User: The target is UPF0102 protein PP_1324, with this sequence: MMAAASPTRAGQAAETQALEYLQGQGLQLLARNWRCKGGELDLVMLDADTVVFVEVRYRLHAGFGGALDSIDGRKQKRLVLAATLFLQKEAHWGNYPCRFDVVALQGSHHAGRPLQWLKNAFEC

The starting design is a 64-residue minibinder: MLRYRMRLDLEKTEDGIYIYLYSRYEDEDGDKFIQKVKTYYFDKDGNILSIKTEYPDKFVKRRR

Predicted starting complex, target first:
């Protein structure tokens, strides 16, 4: 038996921190850790009239710029697939415009770790 | 300033899924915009088979 590629406790804490930050910015949580065939969505948020698909990236060590590097093309395709299936399955949101954001966190959960929010992290 | 909006649509086929990503850029006046359509085709297993980009409503340049 092999463990699936599951989030670490630090990764889950980083995701929770990202969620709390975005909620503090006025966004509403629509879904968390949403999965489909071929992809997954870390956080799905509502920002006024826009559905926001948020990828949370976490690095334990320095190199914060690496966490903000562009999402590679394979990951982008999987996010597009997952986002589209989410909007189809959750028909209430299906006619909303959307965007893809990245929230990058670095360091220990115990400290107020640095957080960067990159809106529109990729535009096709 | 251009305002970016994105919409996603899906069309299922017997052999896979087409996903249409519509991108629209509008200025502050809303008078001019670019509509770009990126079409992804995924097979039944979720593998990407093709990507096509089209500009059905061409951008009217506002720069000098």

How does it sit on the target?

Expert: Its first strand pairs with a target strand through a backbone hydrogen bond between binder M6 and target C98. The binder's L8, L10, I19, Y40, F42 and I48 lie against a helical stretch of the target from K77 to Q88. Every structure and outcome here reflects a computed view of the interface, with nothing measured in a lab.

User: With that as the template, what does F to V at position 42 do?

Expert: The swap is predicted to be damaging. F42, on the binder's third strand, rests against target L81. With valine the design has no reliable placement, perhaps because the shorter side chain cannot reach that leucine.

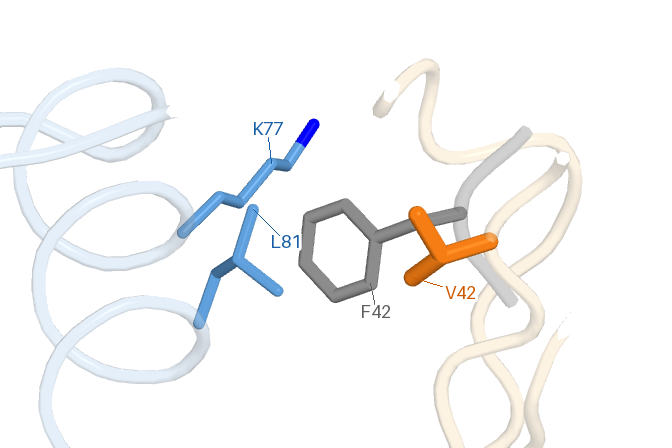
F to V at position 42, with the old side chain in gray, the new one in orange, and target K77 and L81 in blue. Each close-up shows one of several predicted models, with close polar atoms joined by dashes; only those that persist from model to model count as bonds in the text.

User: And Y to R at position 4?

Expert: It is predicted to be tolerated, and the template stays. On the first strand, tyrosine's packing against target N120 and E123 gives way to a hydrogen bond from arginine to the target's F122 backbone. Binder R5 also loses its salt bridge to target D49, so gains and losses may cancel.

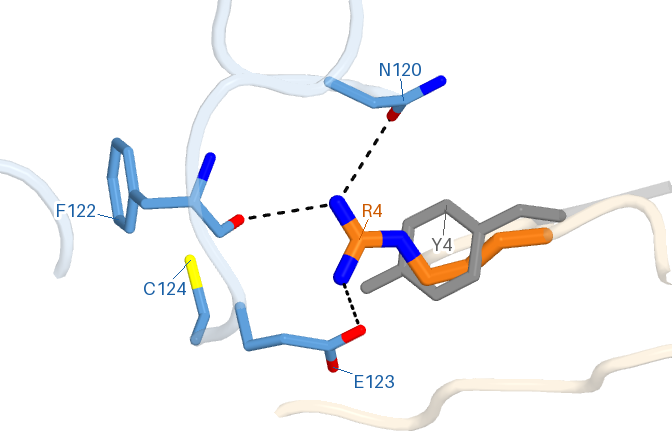
Y to R at position 4, beside target N120, F122, E123 and C124.

User: What about K to Q at position 12?

Expert: The calculation disfavors it. K12, on the first strand, only grazes target Q88, and the new design's position is uncertain. So faint a contact does not explain the result.

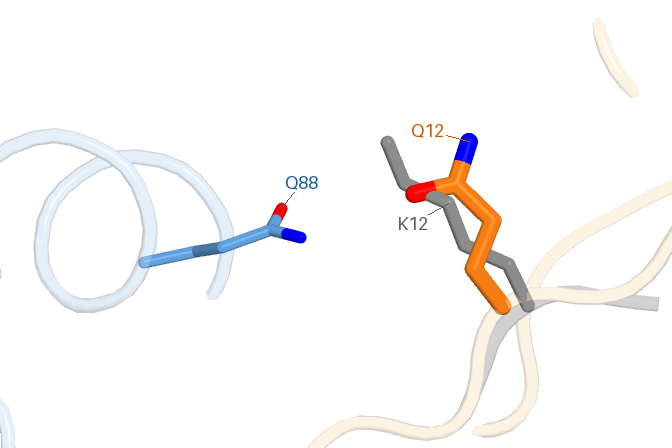
K to Q at position 12, near target Q88.

User: How does L to E at position 10 fare?

Expert: It is expected to reduce affinity. This first-strand leucine lies against target T84 and Q88, whereas the glutamate design finds no convincing fit. Partly burying a charge against the helix is probably costly.

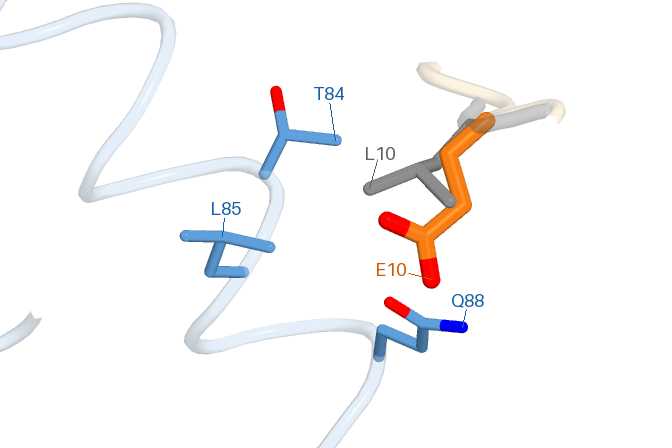
L to E at position 10, laid onto the template's pose, with target T84, L85 and Q88.

User: K to L at position 38?

Expert: This swap is predicted to destabilize the complex. K38, on the third strand, leans on target C124. The leucine design cannot be placed with confidence, which leaves the cause unclear.

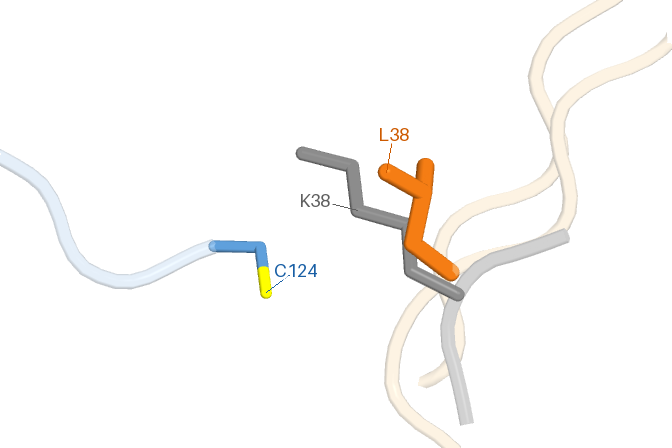
K to L at position 38, overlaid on the template's pose beside target C124.

User: What happens with M to W at position 6?

Expert: The prediction is that it is damaging. Besides pairing backbones, binder M6 tucks against target C98 and F100. Tryptophan yields no dependable arrangement, and its rigid double ring may be too bulky here.

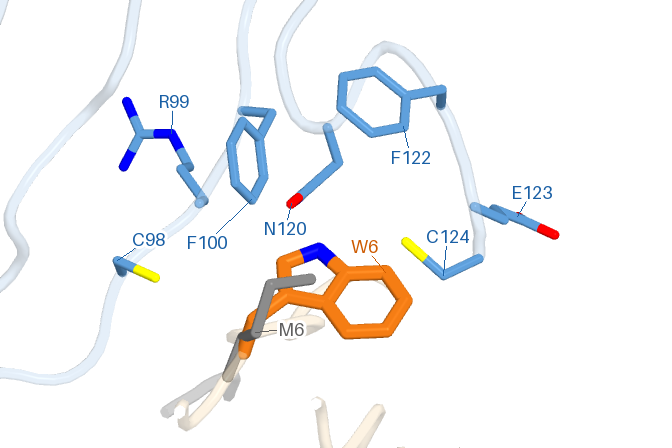
M to W at position 6, among target residues including C98, F100 and F122.

User: And I to Q at position 48?

Expert: Affinity is expected to fall. I48, in a binder loop, sits against target K77, and with glutamine the binding mode is unresolved. Lysine has a long hydrocarbon stem, which a polar amide probably covers less well.

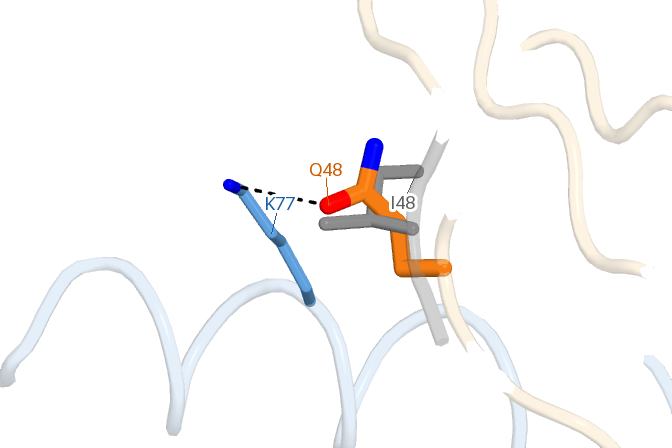
I to Q at position 48, next to target K77.

User: Suppose a design combines M to F at position 6, I to H at position 19 and F to R at position 42.

Expert: It is disfavored by the calculation. In the template, M6 meets target C98 and F100, second-strand I19 meets target L81 and T84, and F42 shares that leucine. No clear placement emerges afterward. Polar groups around target L81 are a plausible cause, but the swaps cannot be separated.

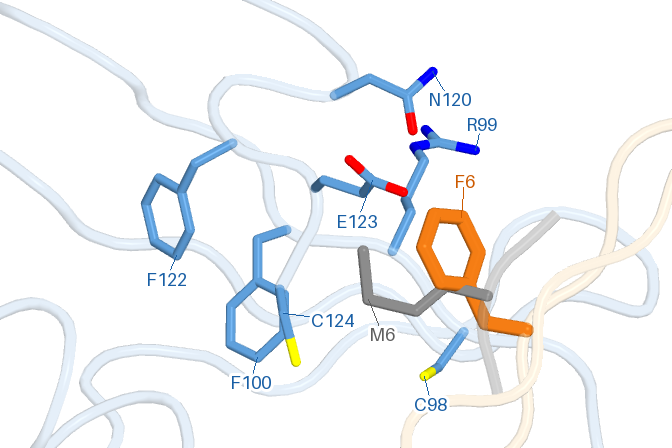
M to F at position 6, with target residues including C98 and F100.

User: What about M to L at position 6?

Expert: Leucine is predicted to be tolerated, leaving the template as it is. It keeps both the backbone bond to target C98 and the packing on C98 and F100, as suits a nonpolar side chain of similar size.

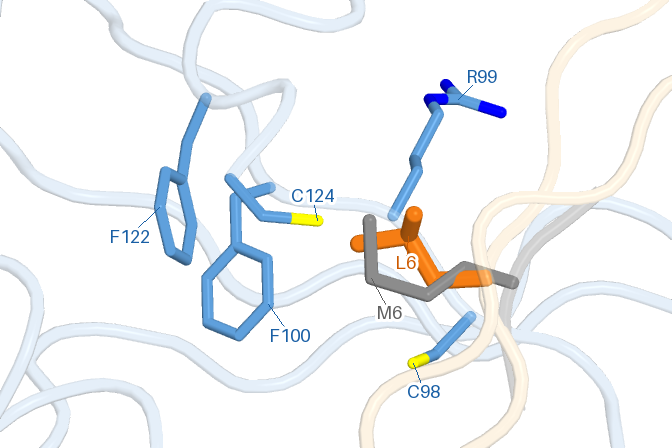
M to L at position 6, near target C98, R99 and F100.

User: And K to V at position 38?

Expert: Little change in affinity is expected, and the swap is not kept. Valine has no lasting target contact, and binder L21 and K36 also let go of target C124, while binder Y40 gains target K77. The C124 contacts thus seem dispensable, and they do not explain why leucine fares worse.

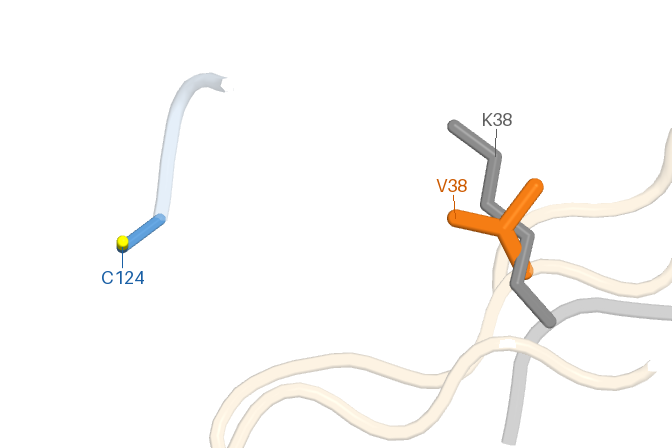
K to V at position 38, beside target C124.

User: Take S to I at position 23, Y to Q at position 40 and I to E at position 48 together.

Expert: Together they are predicted to destabilize the complex. Beforehand, second-strand S23 just brushes target C124, third-strand Y40 covers target V80, and I48 meets target K77. The new contacts are too uncertain to describe. Lost nonpolar cover on the helix may matter, though no single swap can be blamed.

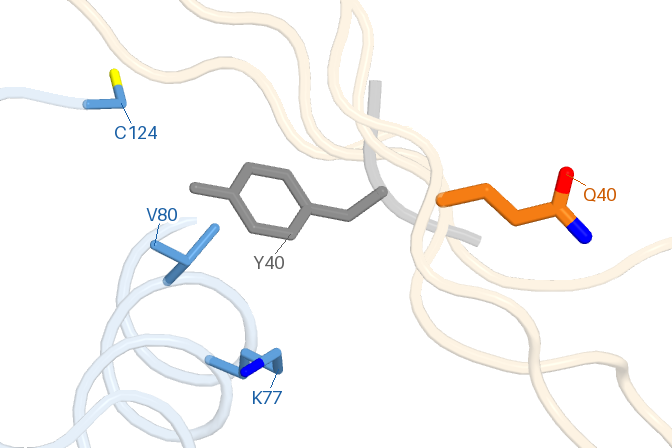
Y to Q at position 40, laid onto the template's pose, with target K77, V80 and C124.

User: How about R to E at position 5, L to F at position 10 and I to E at position 19?

Expert: This design is expected to reduce affinity. The template's R5 forms a salt bridge with target D49, while its L10 and I19 rest on the helix. The variant settles into no trustworthy position. Charge repulsion at 5, crowding at 10 or a buried charge at 19 could each contribute.

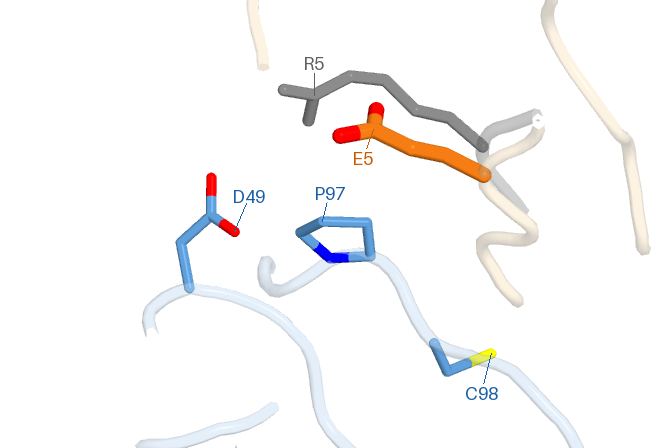
R to E at position 5, overlaid on the template's pose, with target D49, P97 and C98.

User: L to H at position 8?

Expert: Histidine is predicted to be damaging. Binder L8 nestles between the target's helix (A83, T84, L87) and strand (C98). The histidine design lacks a reliable fit, suggesting that a polar ring is ill suited to this largely nonpolar niche.

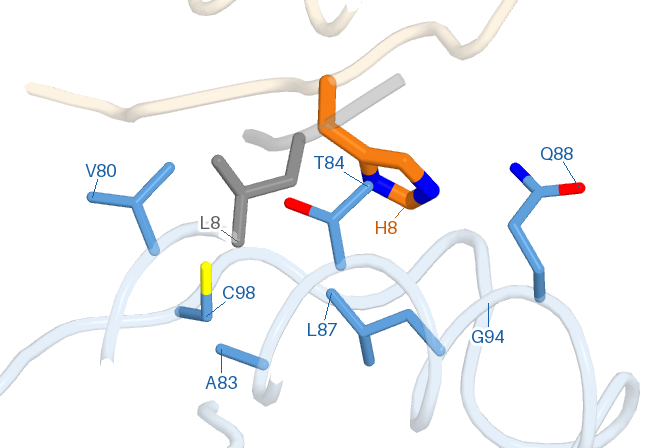
L to H at position 8, among target residues including A83, T84, L87 and C98.

User: What does I to F at position 48 do?

Expert: It is predicted to be highly advantageous, and this design becomes the template. Like isoleucine, phenylalanine lies against target K77, but its flat ring may cover the lysine better. Binder I19 gains target V80 and binder Y40 gains target K77. Meanwhile binder L8 loses target T84, and binder L21 and K36 release target C124.

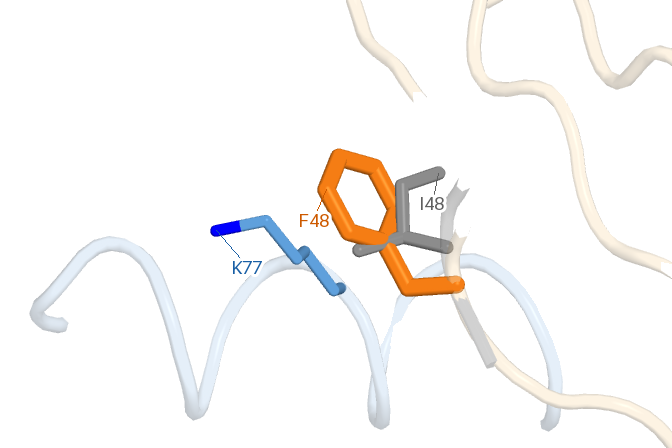
I to F at position 48, next to target K77.

User: And F to W at position 48?

Expert: The calculation disfavors it, so F48 stays. Tryptophan still rests on target K77, and the contacts alone do not explain the difference. The larger ring may fit less comfortably.

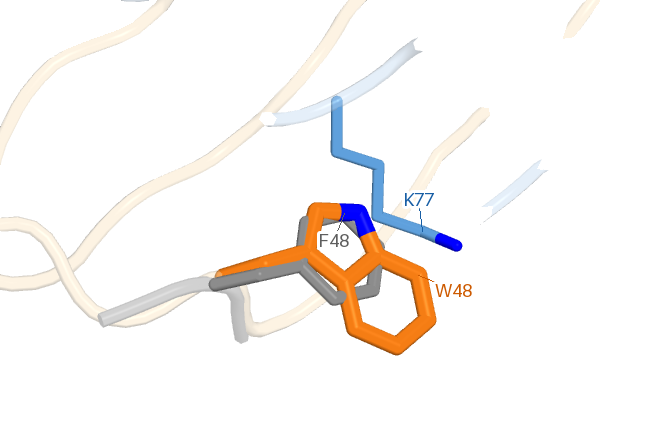
F to W at position 48, beside target K77.

User: What about G to L at position 46?

Expert: This swap is predicted to stabilize the complex and is carried forward. The loop glycine hardly reaches target L81, whereas leucine packs against both K37 and L81 of the target, probably extending the nonpolar patch. Binder R7 also gains a hydrogen bond to the target's N95 backbone.

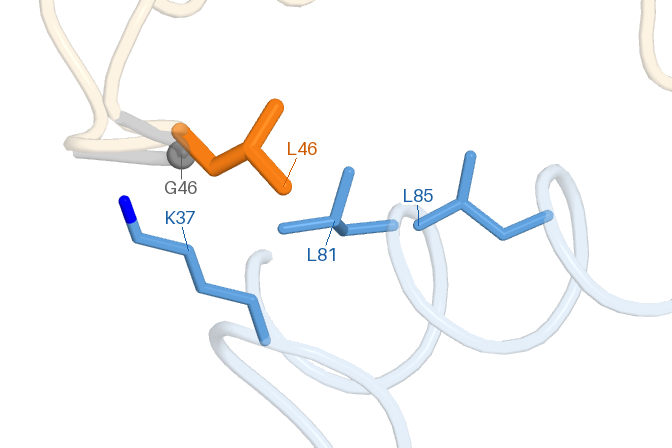
G to L at position 46, with target K37, L81 and L85.

User: Consider M to Y at position 6, Y to I at position 18 and R to Y at position 24.

Expert: The combination is expected to enhance affinity, and all three enter the template. Binder Y6 keeps methionine's contacts with target C98 and F100, adds target R99, and trades packing on target F122 for a hydrogen bond to its backbone. On the second strand, position 18 has no steady partner before or after, and Y24 newly skims target P97.

Binder R3 gains a salt bridge to target D49, and binder Y4 and R5 gain hydrogen bonds to target N120 and T50, respectively, though binder I19 loses target V80. A better seated first strand is plausible, but no one swap can take the credit.

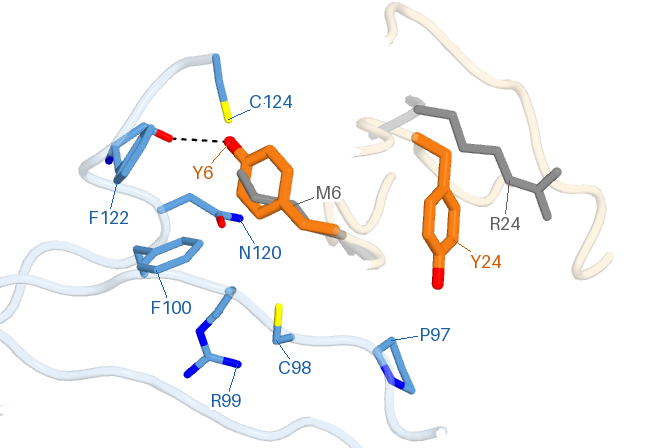
M to Y at position 6 and R to Y at position 24, with target residues including P97, C98, R99 and F122.

User: D to K at position 9?

Expert: It is predicted to be neutral, so the template keeps D9. This first-strand aspartate only just reaches target T84, and lysine holds no steady contact, which may be why reversing the charge matters little. Binder K38 and Y40 gain hydrogen bonds to target Q76, and binder R7 meets target P97, without net benefit.

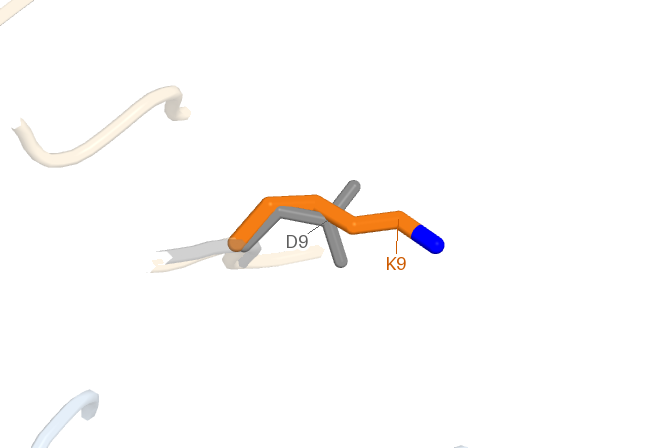
D to K at position 9, with no target residue close enough to draw.

User: And Y to Q at position 6?

Expert: Glutamine is favored by the calculation and joins the template. It keeps the backbone bond and packing with target C98, gives up target R99, F100 and F122, and hydrogen bonds to target E123. Binder Y4 also bonds to that glutamate and packs on it and on target N120, while losing its backbone bond to N120. Binder R5 stops packing on target T50. The polar links around E123 may outweigh the lost ring contacts.

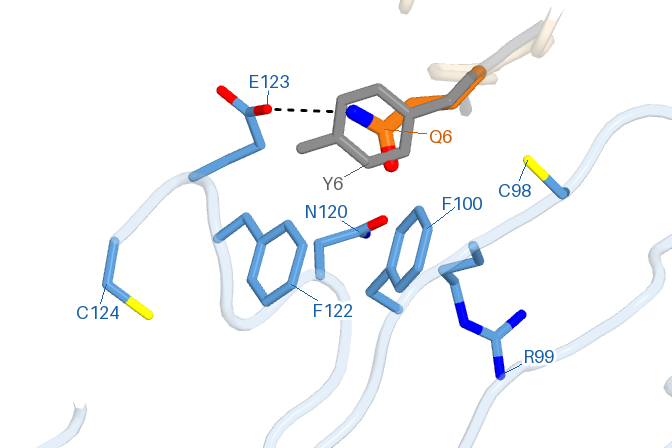
Y to Q at position 6, with target residues including C98, F100, F122 and E123.

User: Which design ranks best overall?

Expert: The one carrying Q6, I18, Y24, L46 and F48. It has a confidently predicted interface and is strongly favored over the start. Its sequence is: MLRYRQRLDLEKTEDGIIIYLYSYYEDEDGDKFIQKVKTYYFDKDLNFLSIKTEYPDKFVKRRR

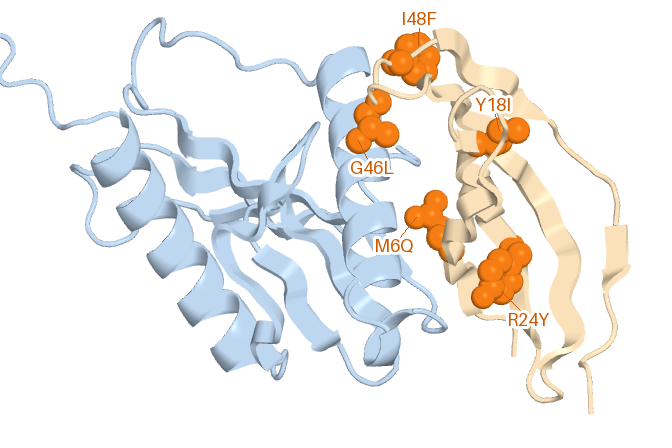
The whole final complex, with the target in pale blue, the binder in pale orange, and side chains that differ from the start as orange spheres.

User: So what does this target want from a binder?

Expert: The predictions favor a nonpolar face against the target helix: leucines at binder positions 8 and 10, isoleucine at 19, aromatic rings at 40 and 42, and leucine at 46. Phenylalanine at 48, against target K77, brings the largest predicted gain.

They also favor a first strand paired with target C98 and supported by polar links, with arginines at 3 and 5 facing target D49, and tyrosine at 4 and glutamine at 6 facing target E123.

They argue against polar swaps at 8, 10 and 48, shrinking 42 to valine, and tryptophan at 6 or 48. Glutamine at 12 and leucine at 38 are disfavored too, for reasons the contacts leave open.